# Nanobody mutations against a bacterial DUF1232 domain-containing protein

Target sequence: MFMIFGFKRRKHPLPKFPPAIAPMFRQLCEALPEENIDEYKKEVEAALAAVREEAANNDRINLPLAEKLAERCMHLLSIYPELSEDKRALAIGAIRYFVVEEDPMSESKFAAGFDDDVKVMNHVLEELGLEDQYIELY

Starting nanobody, numbered sequentially like the target: EVQLVESGGGLVQPGGSLRLSCTASGMSSNYYIMGWYRQAPGNQRELAATISSGGKTNYADSVKGRFTISRDKNTVYLQMNSLKPEDTAVYYCHLMQFYKGGRIRNYWGQGTQVTVSS

Structure prediction before any mutation:
Amino acid sequence: MFMIFGFKRRKHPLPKFPPAIAPMFRQLCEALPEENIDEYKKEVEAALAAVREEAANNDRINLPLAEKLAERCMHLLSIYPELSEDKRALAIGAIRYFVVEEDPMSESKFAAGFDDDVKVMNHVLEELGLEDQYIELY
Amino acid sequence: EVQLVESGGGLVQPGGSLRLSCTASGMSSNYYIMGWYRQAPGNQRELAATISSGGKTNYADSVKGRFTISRDKNTVYLQMNSLKPEDTAVYYCHLMQFYKGGRIRNYWGQGTQVTVSS
């Protein structure tokens, strides 16, 4: 369908930012010094490694989606020095939400999936003017 | 599960110094905020200083320039210099941990008394 691929803004509206996450997300948005970039790269790699380890024993884990999220986190870190302070805070917020762990009272790792991570990332990508980098949920 | 162990309070003369410490065990999140709140008799508990796992600090205006918060892994320190009688309070260690799904868990220490008196 030729007309469904309009590129001037986005192909379809973003899903709503998850309301239950919004208060936490605001706390995660902290513009940190550039010298922390390597530490955050290692945290992203560790979070993805944990997903890969769990996915080896659980085919319900959406590993391809987690890999896309990690790739976007790494991209945000690659452009971090060029971002304004408020945009740095948003980038850190999305990355921190990806790497934050499950509540230890949860019975299974990654049970919630990555849909909320994608919604958070896509909203941050929109705020940064990177709409062509959205992760498709469908 | 999570335990906060505080130390370092006591009695000191005006102009003196104290160093508080708080060690958190049983933490399960890679992002957290630790810090110190204080409560004087008859007052509400108020923030004194916080530090994030990423190293970002925040201070109440009443302690800026006199108190310094620092972190070494799961232990936070509050160096309190140029102490005044109005700094007399119970100081509570606080831990805020963040988890998937927007869950935030808060933990408090038992408190340590700081008394500034001649």

All structures and binding changes described here are computational predictions, not measurements.

## Step 1: p.Tyr31Arg, p.Phe98Lys, p.Tyr99Arg, p.Lys100Asn

Binder Tyr31 packs against target Leu28 and Arg96 and hydrogen-bonds to the Gln27 backbone. In CDR3, Phe98 rests on target Met24, Gln27 and Leu28, and Tyr99 on target Glu102, Asp103 and Pro104. Binder Lys100 forms a salt bridge with target Asp117 and hydrogen-bonds to the target backbone at Tyr97, Phe98 and Glu101.

Predicted binding is greatly reduced, and the starting nanobody remains the working design. No reliable pose emerges. Charges beside nonpolar surface and loss of the lysine's network are both plausible causes.

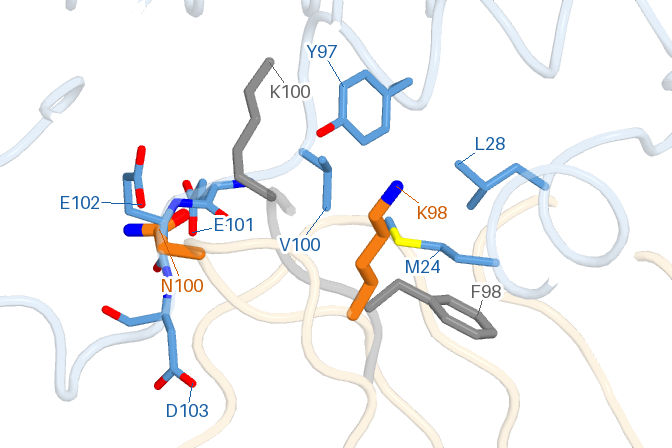
Mutations p.Lys100Asn and p.Phe98Lys overlaid on the starting pose near target Met24, Leu28 and Tyr97, with old side chains gray, new ones orange and target residues blue. These views use one predicted model apiece and draw its polar contacts as dashes; a bond that most other predictions lack is treated as absent in the text.

## Step 2: p.Ser28Ile, p.Ser52Thr, p.Phe98Met, p.Arg103Gly

Binder Ser28 touches target Pro104, Ser52 hydrogen-bonds to target Glu30, Phe98 covers the target's Met24/Leu28 patch, and Arg103 pairs with target Asp103.

The set is computed to be unfavorable and is dropped. Thr52 and Met98 preserve their predecessors' contacts, but Ile28 only grazes target Glu101 and Gly103 loses the salt bridge. These losses may outweigh new contacts made by CDR1, though no mutation is isolated.

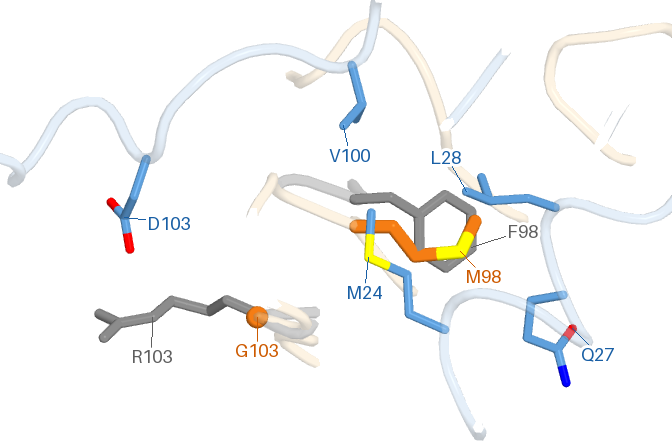
Mutations p.Phe98Met and p.Arg103Gly with target Met24, Gln27, Leu28 and Asp103.

## Step 3: p.Arg105Leu

Arg105, in CDR3, also forms a salt bridge with target Asp103.

Predicted binding is essentially unchanged, so the arginine stays. Leu105 makes no persistent target contact. The bridge appears dispensable, perhaps because binder Arg103 pairs with the same aspartate.

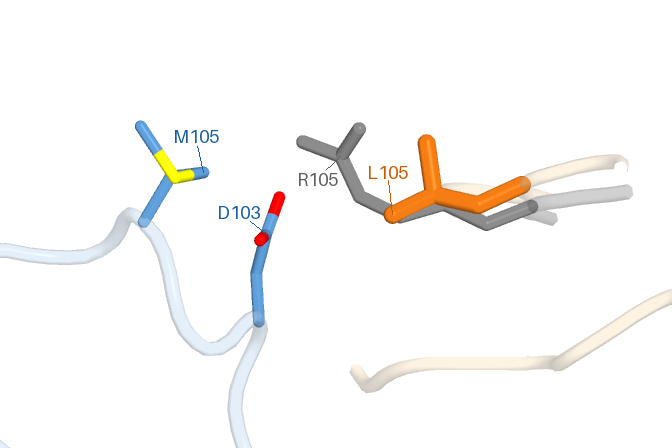
Mutation p.Arg105Leu with target Asp103 and Met105.

## Step 4: p.Phe98Leu

The ring of binder Phe98 lies against target Met24, Gln27 and Leu28.

Leucine leaves predicted binding about the same and is not adopted. It still packs on target Met24 and Leu28, while binder Tyr31 shifts its contacts. This patch seems to accept a hydrophobic side chain without requiring an aromatic one.

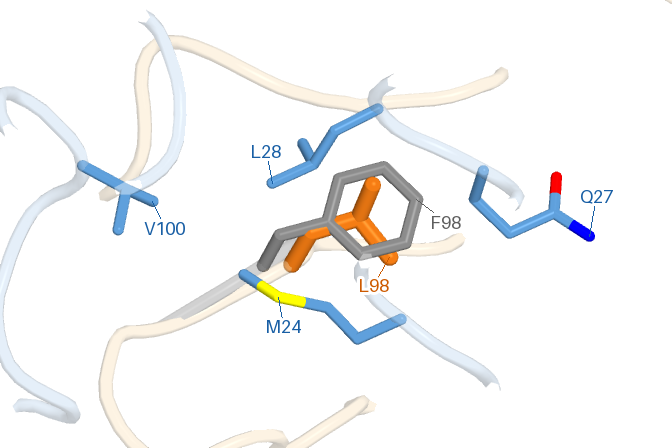
Mutation p.Phe98Leu with target Met24, Gln27 and Leu28.

## Step 5: p.Asn30Leu, p.Tyr31Lys, p.Gly101Lys, p.Gly102Ala

Binder Asn30 hydrogen-bonds to the target Val99 backbone, and Tyr31 packs on target Leu28 and Arg96. The backbone of binder Gly101 bonds to target Tyr97, while Gly102 lightly brushes target Ala20, Ile21, Met24 and Tyr97.

The combination is computed to be strongly unfavorable and is discarded. The complex cannot be modelled with confidence. Side chains replacing the glycines may crowd the loop, or Lys31 may repel target Arg96.

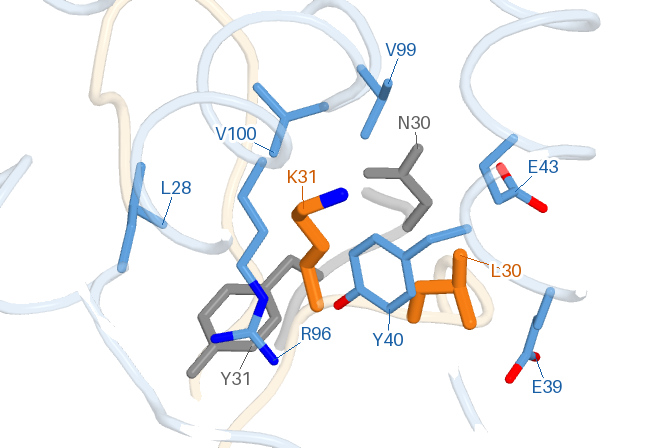
Mutations p.Tyr31Lys and p.Asn30Leu with target Leu28, Glu39, Arg96 and Val99.

## Step 6: p.Asn30Glu, p.Ser52Lys, p.Lys100Trp, p.Arg103Trp

Binder Asn30 and Ser52 hydrogen-bond to target Val99 and Glu30, respectively. Binder Lys100 and Arg103 pair with target Asp117 and Asp103.

Predicted binding is sharply reduced, and the working design stands. With no dependable pose, the cause is uncertain, but exchanging two cations for bulky rings probably suits this acidic surface poorly.

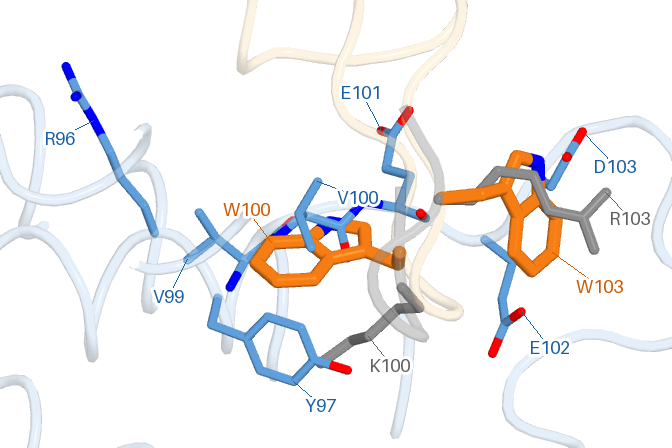
Mutations p.Lys100Trp and p.Arg103Trp overlaid on the working design's pose near target Tyr97, Glu102 and Asp103.

## Step 7: p.Tyr31Leu

Tyr31, in CDR1, combines a hydrogen bond to the target Gln27 backbone with packing on Leu28 and Arg96.

Predicted binding is improved, and Leu31 enters the working design. It gives up the hydrogen bond, keeps both packing partners and adds target Val100. A compact aliphatic group may fit better among these nonpolar side chains and the arginine's hydrocarbon stem.

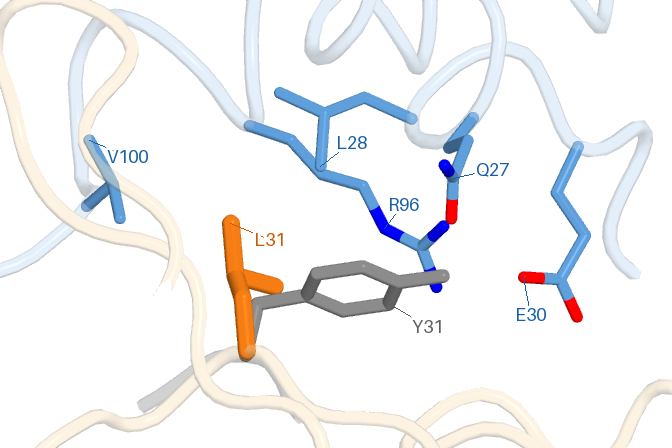
Mutation p.Tyr31Leu with target Gln27, Leu28, Arg96 and Val100.

## Step 8: p.Tyr99Asp

Binder Tyr99 lies along the target loop at Glu102, Asp103 and Pro104.

Aspartate is computed to be highly unfavorable, so tyrosine is retained. No trustworthy pose is obtained. The likely reason is repulsion from the loop's carboxylates, compounded by lost packing.

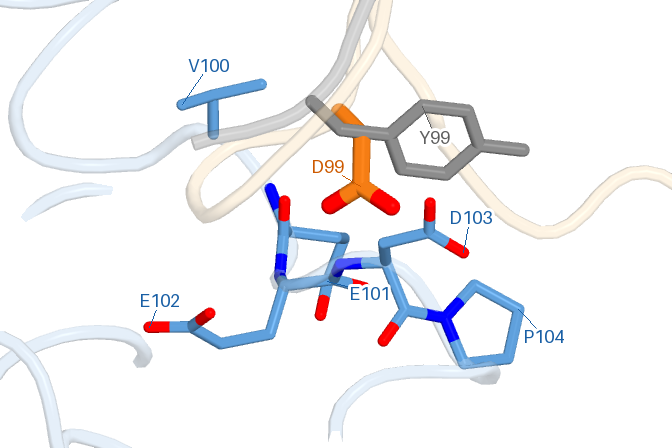
Mutation p.Tyr99Asp overlaid on the working design's pose beside target Glu101, Glu102, Asp103 and Pro104.

## Step 9: p.Ile33Val

Ile33, in CDR1, makes only marginal contact with target Gln27.

There is no appreciable change in predicted binding, and valine is not kept. The shorter side chain has no lasting target contact, suggesting that isoleucine contributes little.

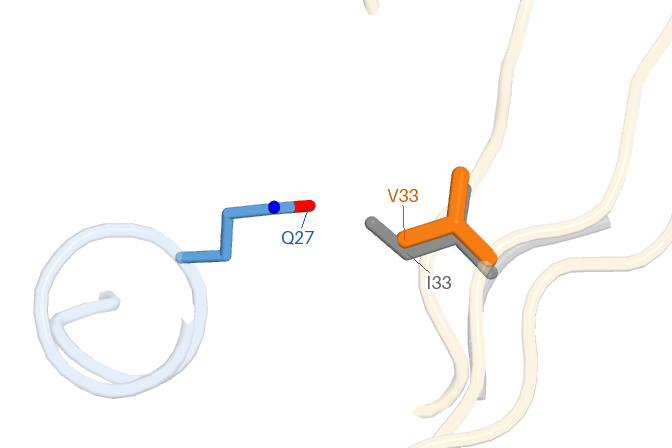
Mutation p.Ile33Val with target Gln27.

## Step 10: p.Ile33His

Binder Ile33 just reaches target Gln27 and has no polar side-chain atoms.

Histidine is computed to be favorable and joins Leu31 in the working design. It hydrogen-bonds to the target Gln27 backbone, which neither isoleucine nor valine can do with its side chain, and this probably explains the gain. Binder Met96 and Lys100 gain packing on target Gln27 and Glu101, respectively, while the contacts of Ser28 with target Pro104 and Leu31 with target Val100 lapse.

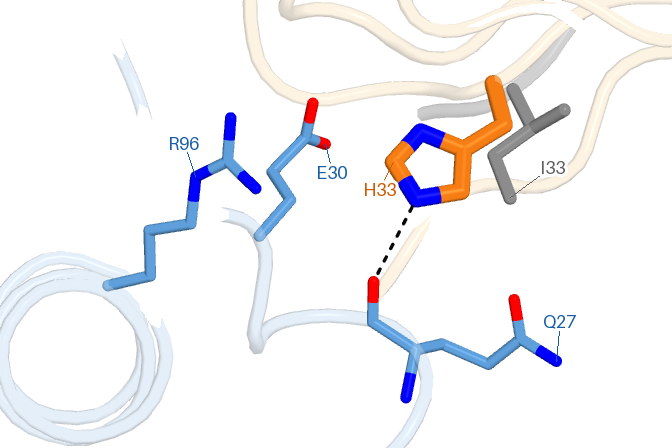
Mutation p.Ile33His with target Gln27, Glu30 and Arg96.

## Step 11: p.Ser52Asp

Ser52, in CDR2, hydrogen-bonds to target Glu30.

Predicted binding is markedly reduced, and serine stays. Asp52 still touches target Glu30, but a hydrogen bond has given way to two neighboring negative charges, which presumably repel.

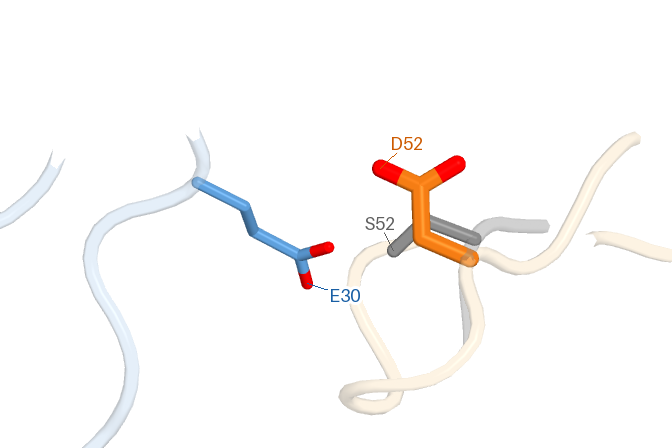
Mutation p.Ser52Asp with target Glu30.

## Step 12: p.Ser52Ala, p.Phe98Asn, p.Gly101Ser, p.Ile104Met

Binder Ser52 and Gly101 hydrogen-bond to target Glu30 and Tyr97, respectively. Binder Phe98 and Ile104 both pack on target Met24.

Together these are computed to be very unfavorable, and none is carried forward. The pose is uncertain. Losing the serine hydroxyl, putting an amide on a hydrophobic patch or constraining the glycine turn could each contribute.

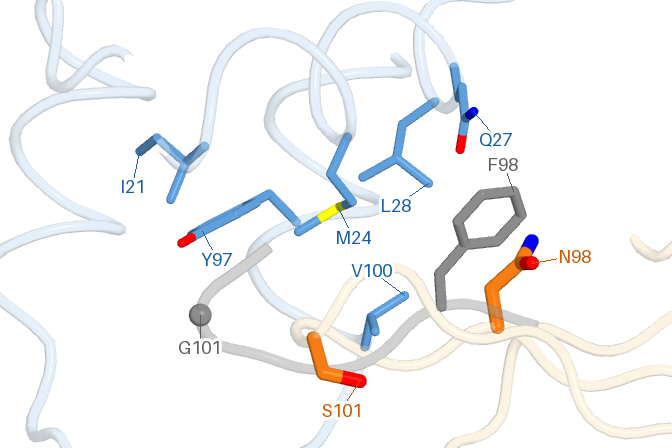
Mutations p.Phe98Asn and p.Gly101Ser with target Met24, Leu28 and Tyr97.

## Step 13: p.Tyr99Arg

Binder Tyr99 packs against target Glu102, Asp103 and Pro104.

Predicted binding is effectively unchanged, and the working design keeps tyrosine. Arg99 packs on target Asp103 and Pro104 without forming a salt bridge. Its length and positive charge may explain why it is tolerated where aspartate is not.

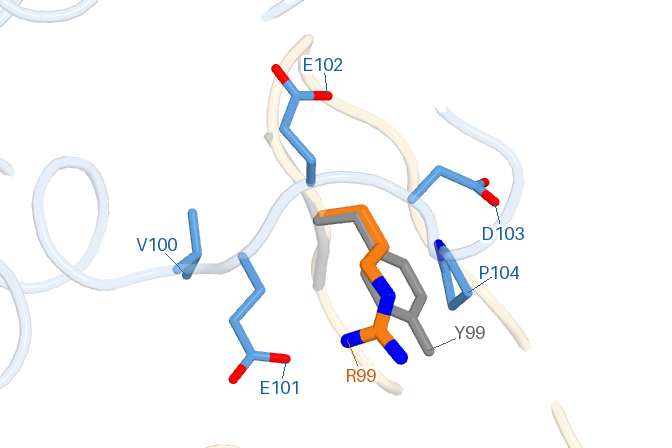
Mutation p.Tyr99Arg with target Glu102, Asp103 and Pro104.

## Step 14: p.Gly54Trp

Gly54, in CDR2, sits at the fringe of target Glu30, Leu32 and Arg96.

With tryptophan, predicted binding is reduced, so glycine remains. The indole packs on target Leu32, Tyr40, Glu43, Ile92 and Arg96, but binder His33 loses its bond to target Gln27. The added bulk may displace neighboring loops at a cost the new packing does not repay.

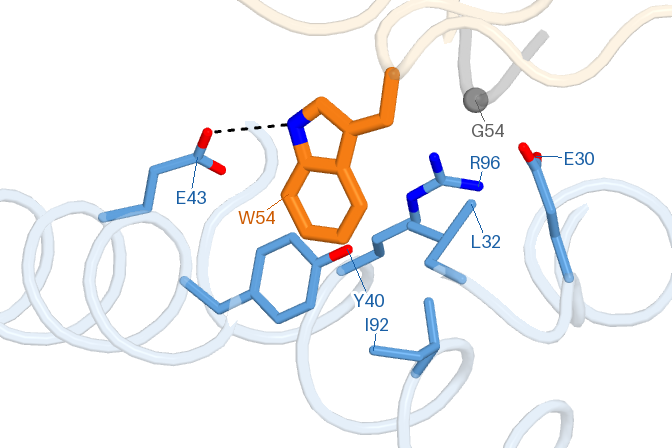
Mutation p.Gly54Trp with target Leu32, Tyr40, Glu43, Ile92 and Arg96.

## Step 15: p.Asn30Lys, p.Tyr99Arg, p.Arg103Lys, p.Arg105Leu

In the working design, binder Asn30 only skims target Glu39 and Glu43. Binder Tyr99 lies on the target's acidic loop, where binder Arg103 and Arg105 both pair with Asp103.

Predicted binding is improved, and all four mutations are kept. Lys30 forms a salt bridge with target Glu39, and Arg99 forms one with target Glu101 while packing along the loop through Pro104. Both bridges to target Asp103 disappear: Lys103 only packs against it, and Leu105 has no stable contact. The new ion pairs may be better placed than the old. Arg99 and Leu105 were each neutral alone, but the gain cannot be assigned to a single mutation.

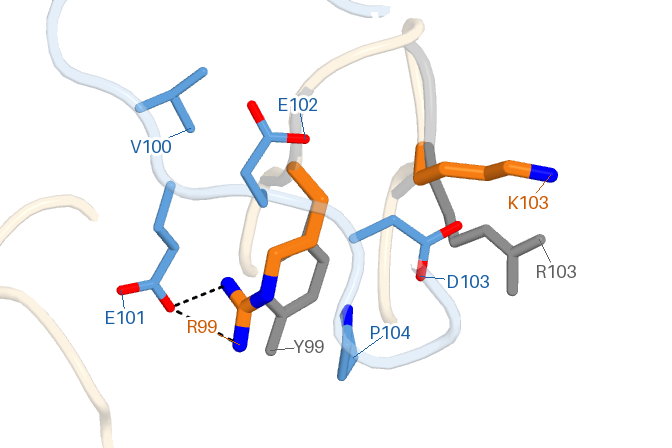
Mutations p.Tyr99Arg and p.Arg103Lys with target Glu101, Glu102, Asp103 and Pro104.

## The resulting design and the target's preferences

The best design overall carries p.Asn30Lys, p.Tyr31Leu, p.Ile33His, p.Tyr99Arg, p.Arg103Lys and p.Arg105Leu. Its interface is modelled with confidence, and predicted binding is greatly improved over the start.

Final sequence: EVQLVESGGGLVQPGGSLRLSCTASGMSSKLYHMGWYRQAPGNQRELAATISSGGKTNYADSVKGRFTISRDKNTVYLQMNSLKPEDTAVYYCHLMQFRKGGKILNYWGQGTQVTVSS

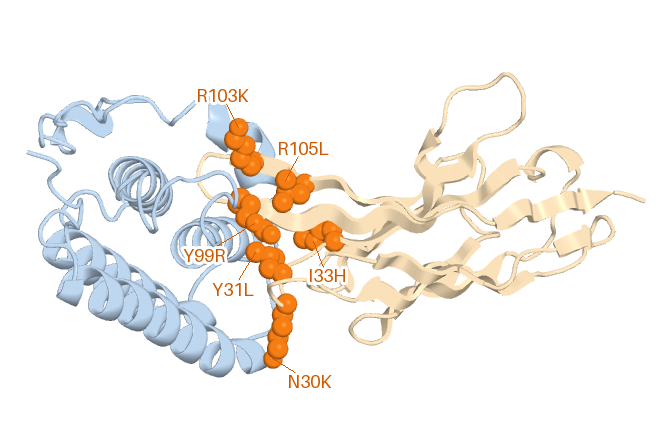
The final complex, with the target pale blue, the binder pale orange and side chains that differ from the start as orange spheres.

The predictions favor hydrophobic side chains against the target's helices: leucine at binder position 31 beside target Arg96, phenylalanine or leucine at 98 over target Met24 and Leu28, and isoleucine retained at 104. They also favor hydrogen bonds from binder His33 to the target Gln27 backbone and from binder Ser52 to target Glu30.

Toward the acidic surface, the preferred model places binder Lys30 at target Glu39, Arg99 at target Glu101 and Lys100 at target Asp117, whereas salt bridges to target Asp103 appear expendable. Binder Lys100 and Gly101 seem worth preserving for their hydrogen bonds around target Tyr97, although they were changed only alongside other residues. The clearest things to avoid, by these predictions, are negative charge at binder positions 52 and 99 and a bulky ring at 54.